Mutating a minibinder against bacterial phosphomevalonate kinase

The binder covers a patch of bacterial phosphomevalonate kinase where the enzyme's N-terminus lies beside two helices and their adjoining loops. This surface mixes a few nonpolar side chains with polar and charged ones, many of them acidic.

Target sequence: MVDKLIIFSGKQYSGKDTAAKIMLEALPDFKRCAMGDIIKLTYGEQKGLTYEEIEKNKPLYRQDLINLGNWGRAQDEDYWLKKIIEQDGNIMVTDVRVPHEYEVFKNAGAISIRVEASRETRMQRGTLIGETDITETGLDNINDWDYIIENNSDYETLKEKVNEIIKKIKED

Starting 77-residue minibinder: SRRERDKSAFIDAFQELNKYYKKDPEKFLELALRYKEESKNPELRAFYQKIYNMAKAGASQSELRRAFKDFFRRFFR

Computed backbone of the complex, before any changes:
């Protein structure tokens, strides 16, 4: 089962992935785990395949991965979320997008980090697509983030803010 | 399978008990006994009783989380 769990969330071009990368580089005992990655890892264990072989040959395994994903959700809607929680060590999930995922990980003791940037700032960084989609709006009403990073400035400012959070996580 | 159902319930217990430990200690104790009563496996029943006893004796949340992790590693792996 997970020891420490960190979850990251943020809208398109908020800098969420950059913030998560900075933190992972400073916390070498953490492993990143995306939601899609847990299905691939489970499939690899069943078939005797490495994660790398599956990624290298993605079209060959695509339908099997879809079928496994659907099978798991049919057993329990939280099947894959629980598979993440049952992993050993320190885990960082970087693609939490909907309230149910947030609630499950929060109840598992996750430290929750939201990366925010103004719409104006995000538009300067890239093209905003599907702004009304649940994958963009799903966490807008969450009000109990452990940390909120405002990322409307440069990389060095972001790095300083991430380092301050790392210090607080290490003090706990 | 029974093993898979027991593992799923164990992770439910981990989340639910972690949710209530600080917020509602009385609810925590009630839930620990409920998970015990719902378990047919003697080792799982003994584990949930241990969680109840540790909480009643004032064990920290970190100590309780460690007990969950150690039991999972031994029993489900």
């Amino acid at each position: 089962m997970v020891d420490k769990l960190i979850i990251f969330s943020g809208k398109q071009y908020s800098g969420k992935d950059t913030a998560a990368k900075i933190m992972l580089e400073a916390l070498p005992d953490f492993k990143r785990c995306a939601m899609g990655d847990i299905i691939k890892l489970t499939y690899g264990e069943q078939k005797g395949l490495t994660y790398e072989e599956i990624e290298k040959n993605k079209p060959l395994y695509r339908q099997d991965l879809i079928n496994l994903g659907n099978w798991g959700r049919a057993q329990d809607e939280d099947y894959w979320l629980k598979k993440i929680i049952e992993q050993d060590g320190n885990i960082m999930v970087t693609d939490v997008r909907v309230p149910h995922e947030y609630e499950v990980f929060k109840n598992a003791g996750a430290i929750s980090i939201r990366v925010e940037a103004s719409r104006e700032t995000r538009m300067q960084r890239g093209t905003l697509i599907g702004e009304t989609d649940i994958t963009e709006t799903g966490l807008d009403n969450i009000n109990d983030w452990d940390y909120i990073i405002e990322n409307n400035s440069d990389y060095e400012t972001l790095k300083e803010k991430v380092n301050e959070i790392i210090k607080k996580i290490k003090e706990d | 399978s029974r093993r898979e159902r027991d593992k799923s319930a164990f992770i439910d217990a981990f989340q639910e008990l972690n949710k209530y430990y600080k917020k509602d200690p009385e609810k925590f104790l009630e839930l620990a006994l409920r998970y015990k009563e719902e378990s047919k496996n003697p080792e799982l029943r003994a584990f949930y009783q241990k969680i109840y006893n540790m909480a009643k004796a004032g064990a920290s949340q970190s100590e309780l989380r460690r007990a969950f992790k150690d039991f999972f590693r031994r029993f489900f792996r």

All structures and binding changes here come from computer predictions of the interface, not from measurements. Each step mutates the parent sequence, the best design so far, and is judged against it. Mutations are always in the binder.

1. Phe72, in binder helix 4, rests against target Met1 and Glu86. What does F72N do? Result: The mutation is computed to be unfavorable and is dropped. Asn72 keeps Met1 but loses Glu86. Despite added contacts elsewhere, a small polar amide probably covers this patch less well than an aromatic ring.

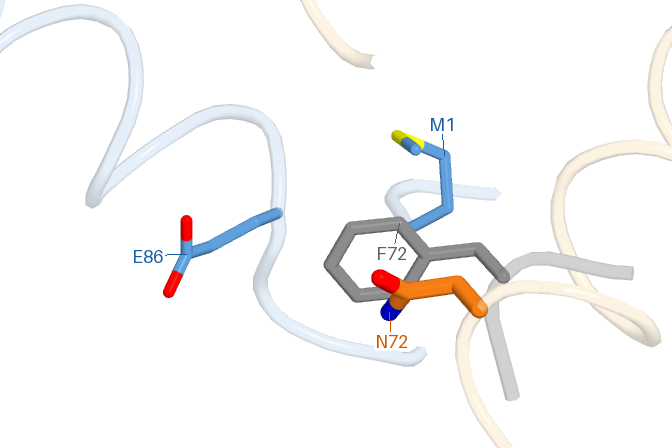
F72N beside target Met1 and Glu86, with the old side chain gray, the new one orange and target residues blue. In every panel, a dashed line is a polar contact in that particular model; only those that persist from model to model count as bonds in the text.

2. Binder Phe68 grazes target Met1, while Lys69 lies against Met1 and forms a salt bridge with target Asp3. How does F68Y/K69E fare? Result: It is a far poorer predicted binder and is discarded. No reliable pose emerges. Repulsion between Glu69 and Asp3 is plausible, though Tyr68 may contribute.

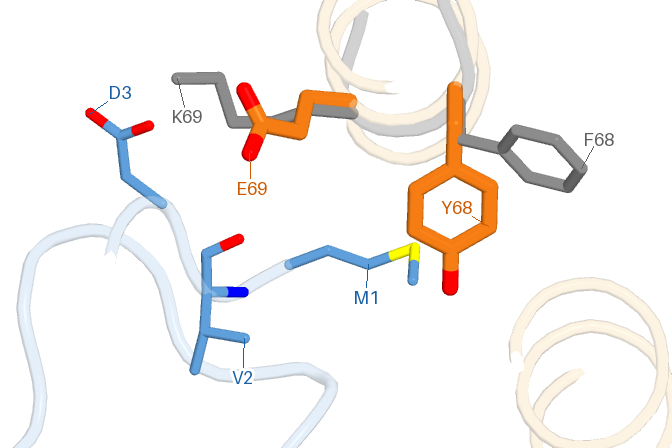
F68Y/K69E overlaid on the parent pose, with target Met1, Val2 and Asp3.

3. Binder Arg65 hydrogen-bonds to the target backbone at Asp3 and Ala108, Phe68 skims target Met1, and Arg73 pairs with target Asp88. What follows from R65E/F68L/R73Q? Result: The set is predicted to impair binding severely, so the parent sequence stays. The binder cannot be placed with confidence. Removing two positive charges and adding a negative one probably suits this acidic edge poorly.

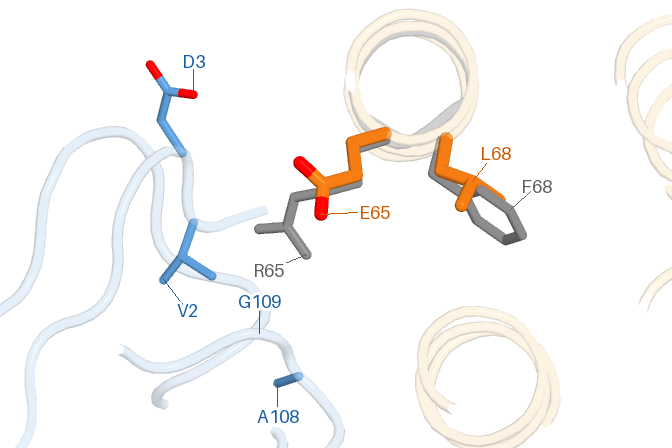
R65E and F68L overlaid on the parent pose, with target Val2, Asp3, Ala108 and Gly109.

4. In binder helix 1, Ile11 contacts target Lys82 and Ile85, and Gln15 contacts target Ile85, Asn107 and Ala108. Phe72 covers target Met1 and Glu86. What is the effect of I11E/Q15I/F72R? Result: It is expected to reduce affinity greatly and is rejected. There is no dependable pose to inspect, but placing charges at two nonpolar contact positions may be costly.

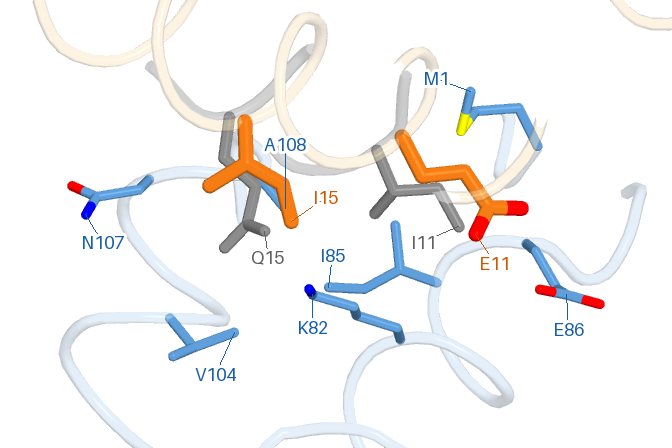
I11E and Q15I among target Met1, Lys82, Ile85, Glu86 and Asn107.

5. Binder Phe14 sits against target Met1, Ile85 and Ala108, and Lys19 touches target Asn107. How does F14M/K19R compare? Result: The pair is predicted to improve binding and is carried forward. Met14 retains Met1 and Ala108, while Arg19 forms a salt bridge with target Glu103. Binder Glu4 also pairs with target Lys83, as binder Lys7 loses its bridge to target Glu86. The new ion pairs may help, but neither mutation is tested alone.

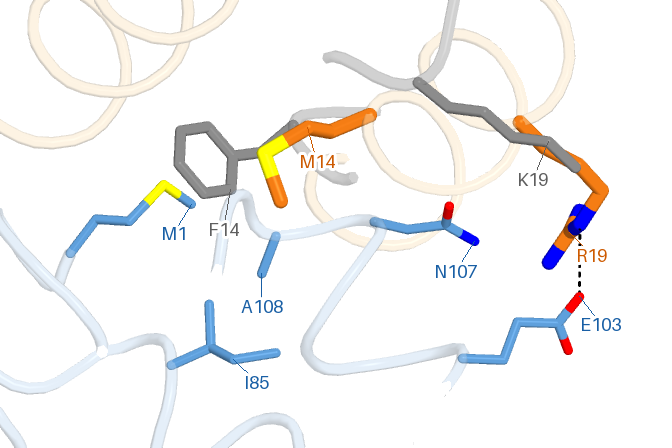
F14M/K19R with target Met1, Ile85, Glu103, Asn107 and Ala108.

6. Binder Phe72 still meets target Met1 and Glu86. What does adding a hydroxyl through F72Y do? Result: Predicted binding is essentially unchanged, and the parent sequence stays. Tyr72 keeps Met1 and hydrogen-bonds to Glu86, while binder Met14 loses target Ala108. The ring seems to do the same job, and the new bond may merely replace one to water.

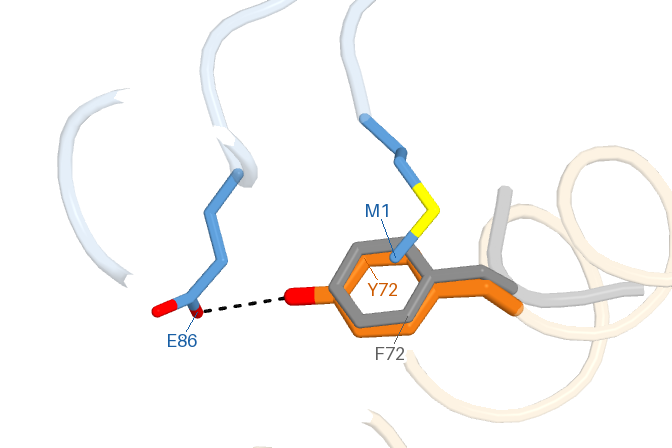
F72Y beside target Met1 and Glu86.

7. Binder Ser8 hydrogen-bonds to target Asp76 and Lys82. Gln15 now touches target Val104 and Asn107, bonding to the Val104 backbone, and Phe72 lies on target Met1 and Glu86. What comes of S8N/Q15S/F72A? Result: The combination is computed to be strongly unfavorable and is set aside. Its placement is uncertain. Losing the ring at 72 is a likely factor, inseparable here from the other changes.

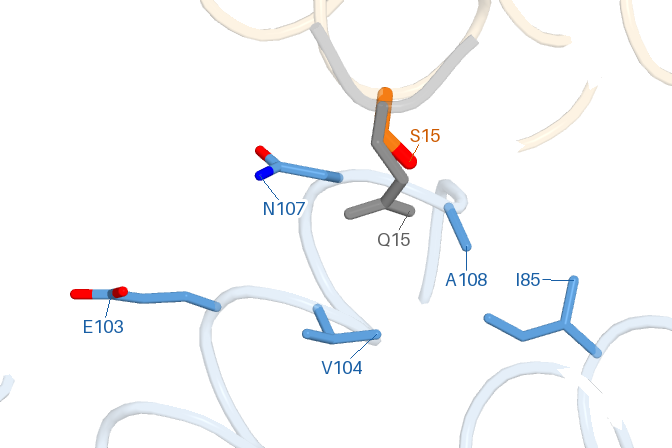
Q15S with target Ile85, Glu103, Val104, Asn107 and Ala108.

8. Binder Lys7 just reaches target Glu86, and Met14 contacts target Met1 and Ala108. How does K7E/M14I fare? Result: This is a poorer predicted binder and is not kept. Glu7 puts a negative charge near Glu86, and Ile14 touches only Met1. Repulsion, reduced packing or both could outweigh a new hydrogen bond from binder Glu4 to target Tyr79.

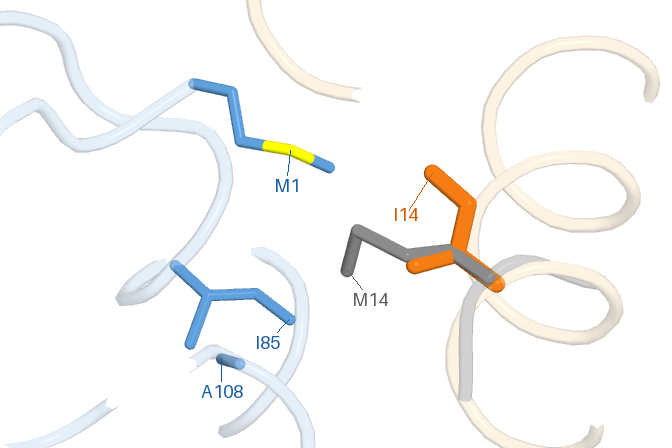
M14I with target Met1, Ile85 and Ala108.

9. Binder Ile11 leans on target Lys82 and Glu86, Arg19 pairs with target Glu103, and Arg73 hydrogen-bonds to the backbone of target Met1. What does I11A/R19K/R73F do? Result: It is expected to reduce affinity sharply and is dropped. No convincing complex is obtained. Alanine offers less packing surface and a phenylalanine side chain cannot replace that hydrogen bond, so several losses may add up.

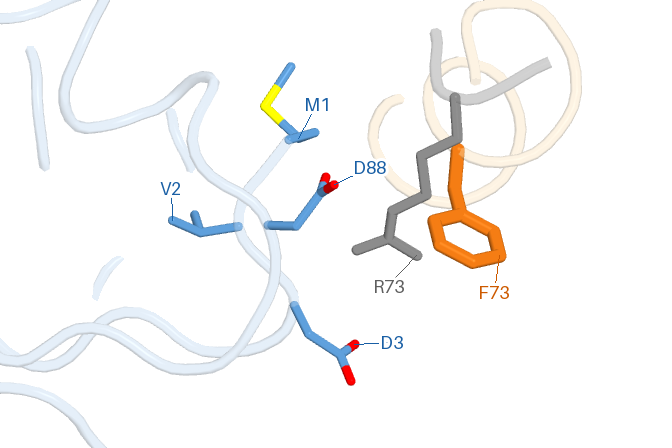
R73F with target Met1, Val2, Asp3 and Asp88.

10. Binder Gln15 contacts target Val104 and Asn107 and hydrogen-bonds to the Val104 backbone. What happens with Q15V? Result: The mutation is expected to enhance affinity and joins the parent sequence. Val15 keeps only Asn107, but binder Ile11 gains target Ile85 and binder Asp12 settles against target Lys82. A compact nonpolar side chain may let helix 1 seat better, repaying the lost hydrogen bonding.

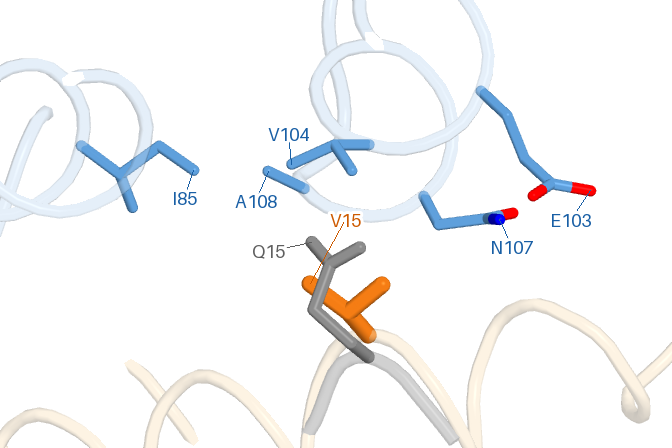
Q15V with target Ile85, Glu103, Val104, Asn107 and Ala108.

11. Binder Glu16, in helix 1, makes no lasting contact with the target. What is the effect of E16D? Result: It is predicted to impair binding, so Glu16 stays. Asp16 also lacks a partner, and binder Ile11 loses target Met1. Direct contacts do not explain the outcome; aspartate's weaker helix preference might.

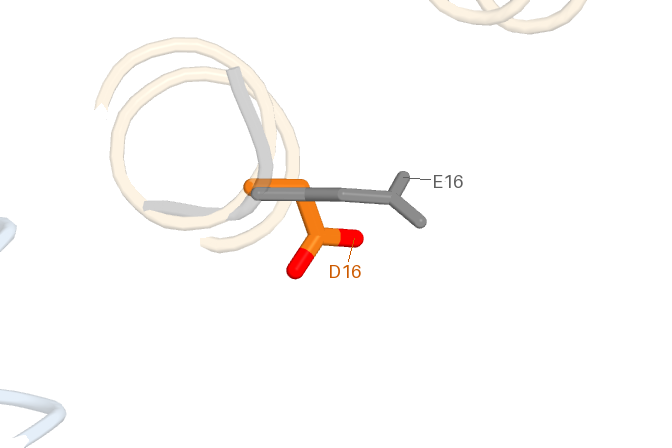
E16D, with no target residue near enough to draw.

12. Binder Phe72 now rests on target Met1 alone. How does F72L compare? Result: The change is computed to be highly unfavorable and is rejected. Leu72 still touches Met1, but binder Ile11 no longer does. Hydrophobicity alone appears insufficient, and a broad, flat ring may help organize the packing around this methionine.

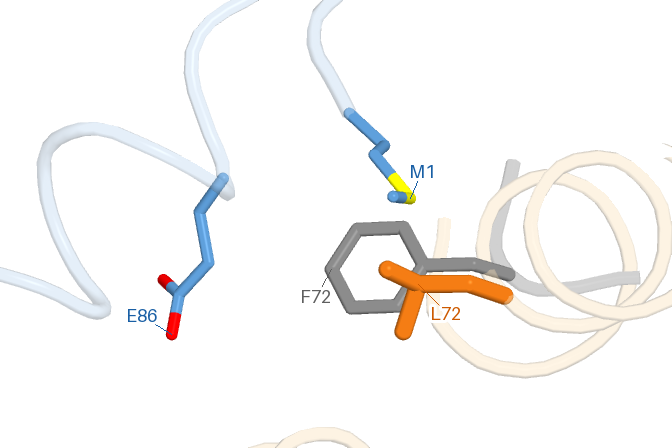
F72L beside target Met1 and Glu86.

13. Binder Met14 touches target Met1 and Ala108, loop residue Lys22 has no regular partner, and Phe72 touches target Met1. What follows from M14F/K22S/F72Y? Result: This better predicted binder becomes the parent sequence. Phe14 adds target Ile85, Tyr72 keeps Met1, and Ser22 remains unengaged. The pose shifts, bringing binder Val15 to target Lys82 and binder Arg19 into a salt bridge with target Asp78. Fuller nonpolar packing may contribute, though no single mutation can be credited.

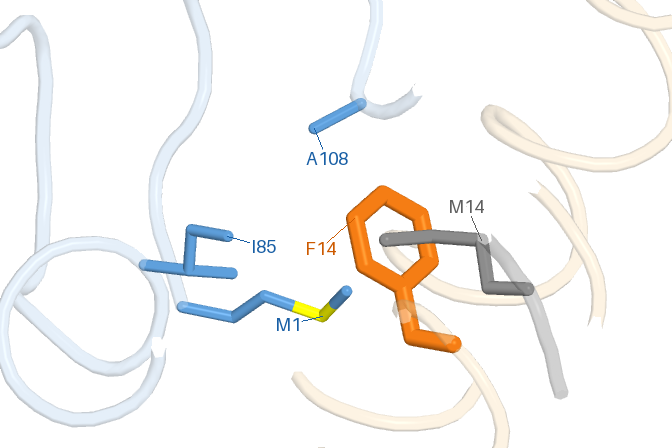
M14F with target Met1, Ile85 and Ala108.

14. Binder Lys7 and Phe10 lightly brush target Glu86 and Met1, respectively, and Tyr72 lies on Met1. What does K7H/F10V/Y72N do? Result: The trio is predicted to impair binding greatly and is discarded. All three positions keep their contacts, but the binder moves and its Phe14 loses target Ala108. A cost from removing the ring at 72 would agree with steps 1 and 12, although the other mutations may add to it.

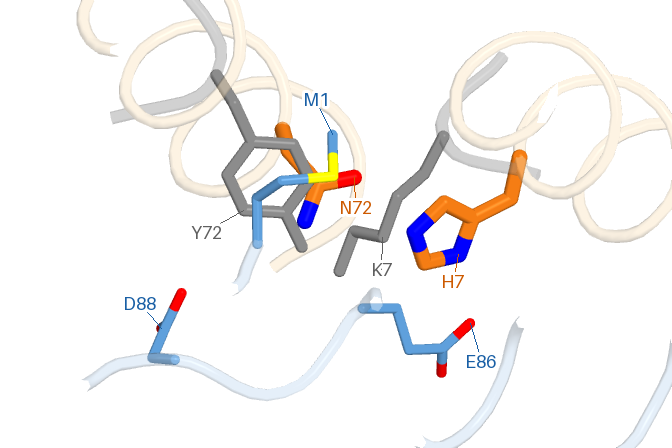
K7H and Y72N with target Met1, Glu86 and Asp88.

15. Binder Val15 contacts target Lys82, while Lys69 touches target Met1 and hydrogen-bonds to the backbone of target Asp3. How does V15I/K69E fare? Result: It is a much poorer predicted binder, and the parent sequence stands. Ile15 meets target Ile85 and Asn107 instead, and binder Arg19 loses target Asp78. Glu69 keeps Met1 but sits near the like charge of Asp3. Repulsion would also fit step 2, but neither step isolates K69E.

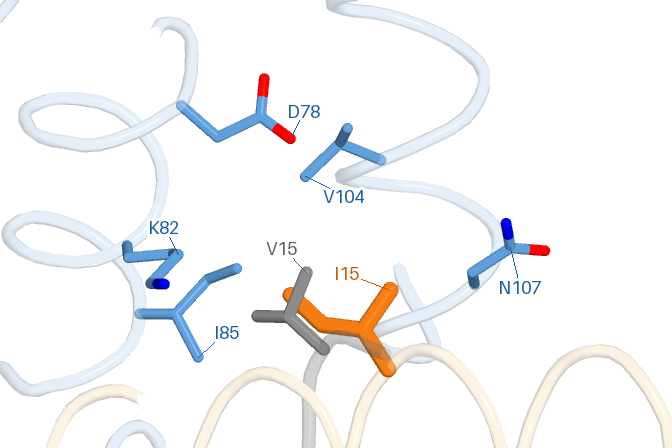
V15I with target Asp78, Lys82, Ile85, Val104 and Asn107.

16. Binder Val15 and Asn18 lie against target Lys82 and Asn107, respectively. What comes of V15E/N18D? Result: The pair is expected to reduce affinity steeply and is not kept. No trustworthy pose is found. Two more carboxylates may be hard to accommodate on a partly nonpolar, partly acidic surface, even with Lys82 nearby.

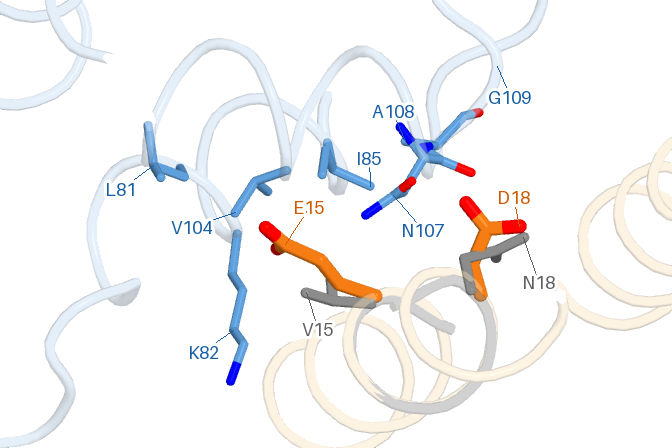
V15E/N18D overlaid on the parent pose, with target Lys82, Ile85, Val104, Asn107 and Ala108.

17. Binder Ile11 spans target Met1, Lys82 and Glu86. What happens with I11Q? Result: The mutation is computed to be unfavorable, so Ile11 stays. Gln11 touches Glu86 and hydrogen-bonds to its backbone but gives up Met1 and Lys82. The polar bond apparently cannot replace the broader nonpolar contact.

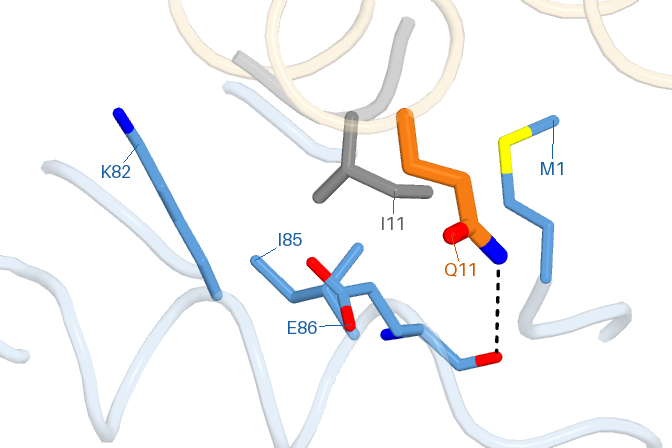
I11Q with target Met1, Lys82, Ile85 and Glu86.

The best design comes from step 13 and is a far better predicted binder than the start. It carries Q15V/K19R/K22S/F72Y, with position 14 back to phenylalanine.

Final sequence: SRRERDKSAFIDAFVELNRYYSKDPEKFLELALRYKEESKNPELRAFYQKIYNMAKAGASQSELRRAFKDFYRRFFR

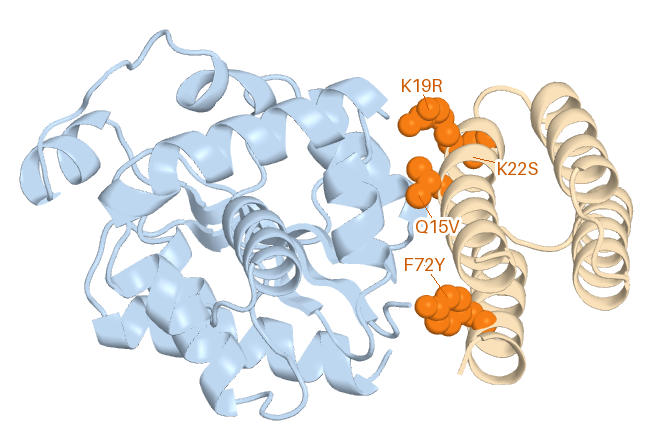
The final complex, with the target pale blue, the binder pale orange and side chains that differ from the start as orange spheres.

The predictions favor a binder that gathers nonpolar side chains from helices 1 and 4 around target Met1. That means isoleucine at 11, an aromatic ring (Phe or Tyr) at 72, and a large nonpolar residue at 14, where phenylalanine also reaches target Ile85 and Ala108. At 15, compact valine is preferred to glutamine.

Around this core, the favored design matches charges: binder Asp12 with target Lys82, and binder Arg19, Arg73 and Arg77 with target Asp78, Asp3 and Asp88, respectively. Binder Arg65 and Lys69 add hydrogen bonds to the target backbone. None of these charged positions is tested alone.

The predictions argue against a nonaromatic residue at binder position 72, a polar one at 11 and aspartate at 16. Acidic residues at 7, 15, 18, 65 and 69 also look best avoided, though that evidence comes only from combined mutations.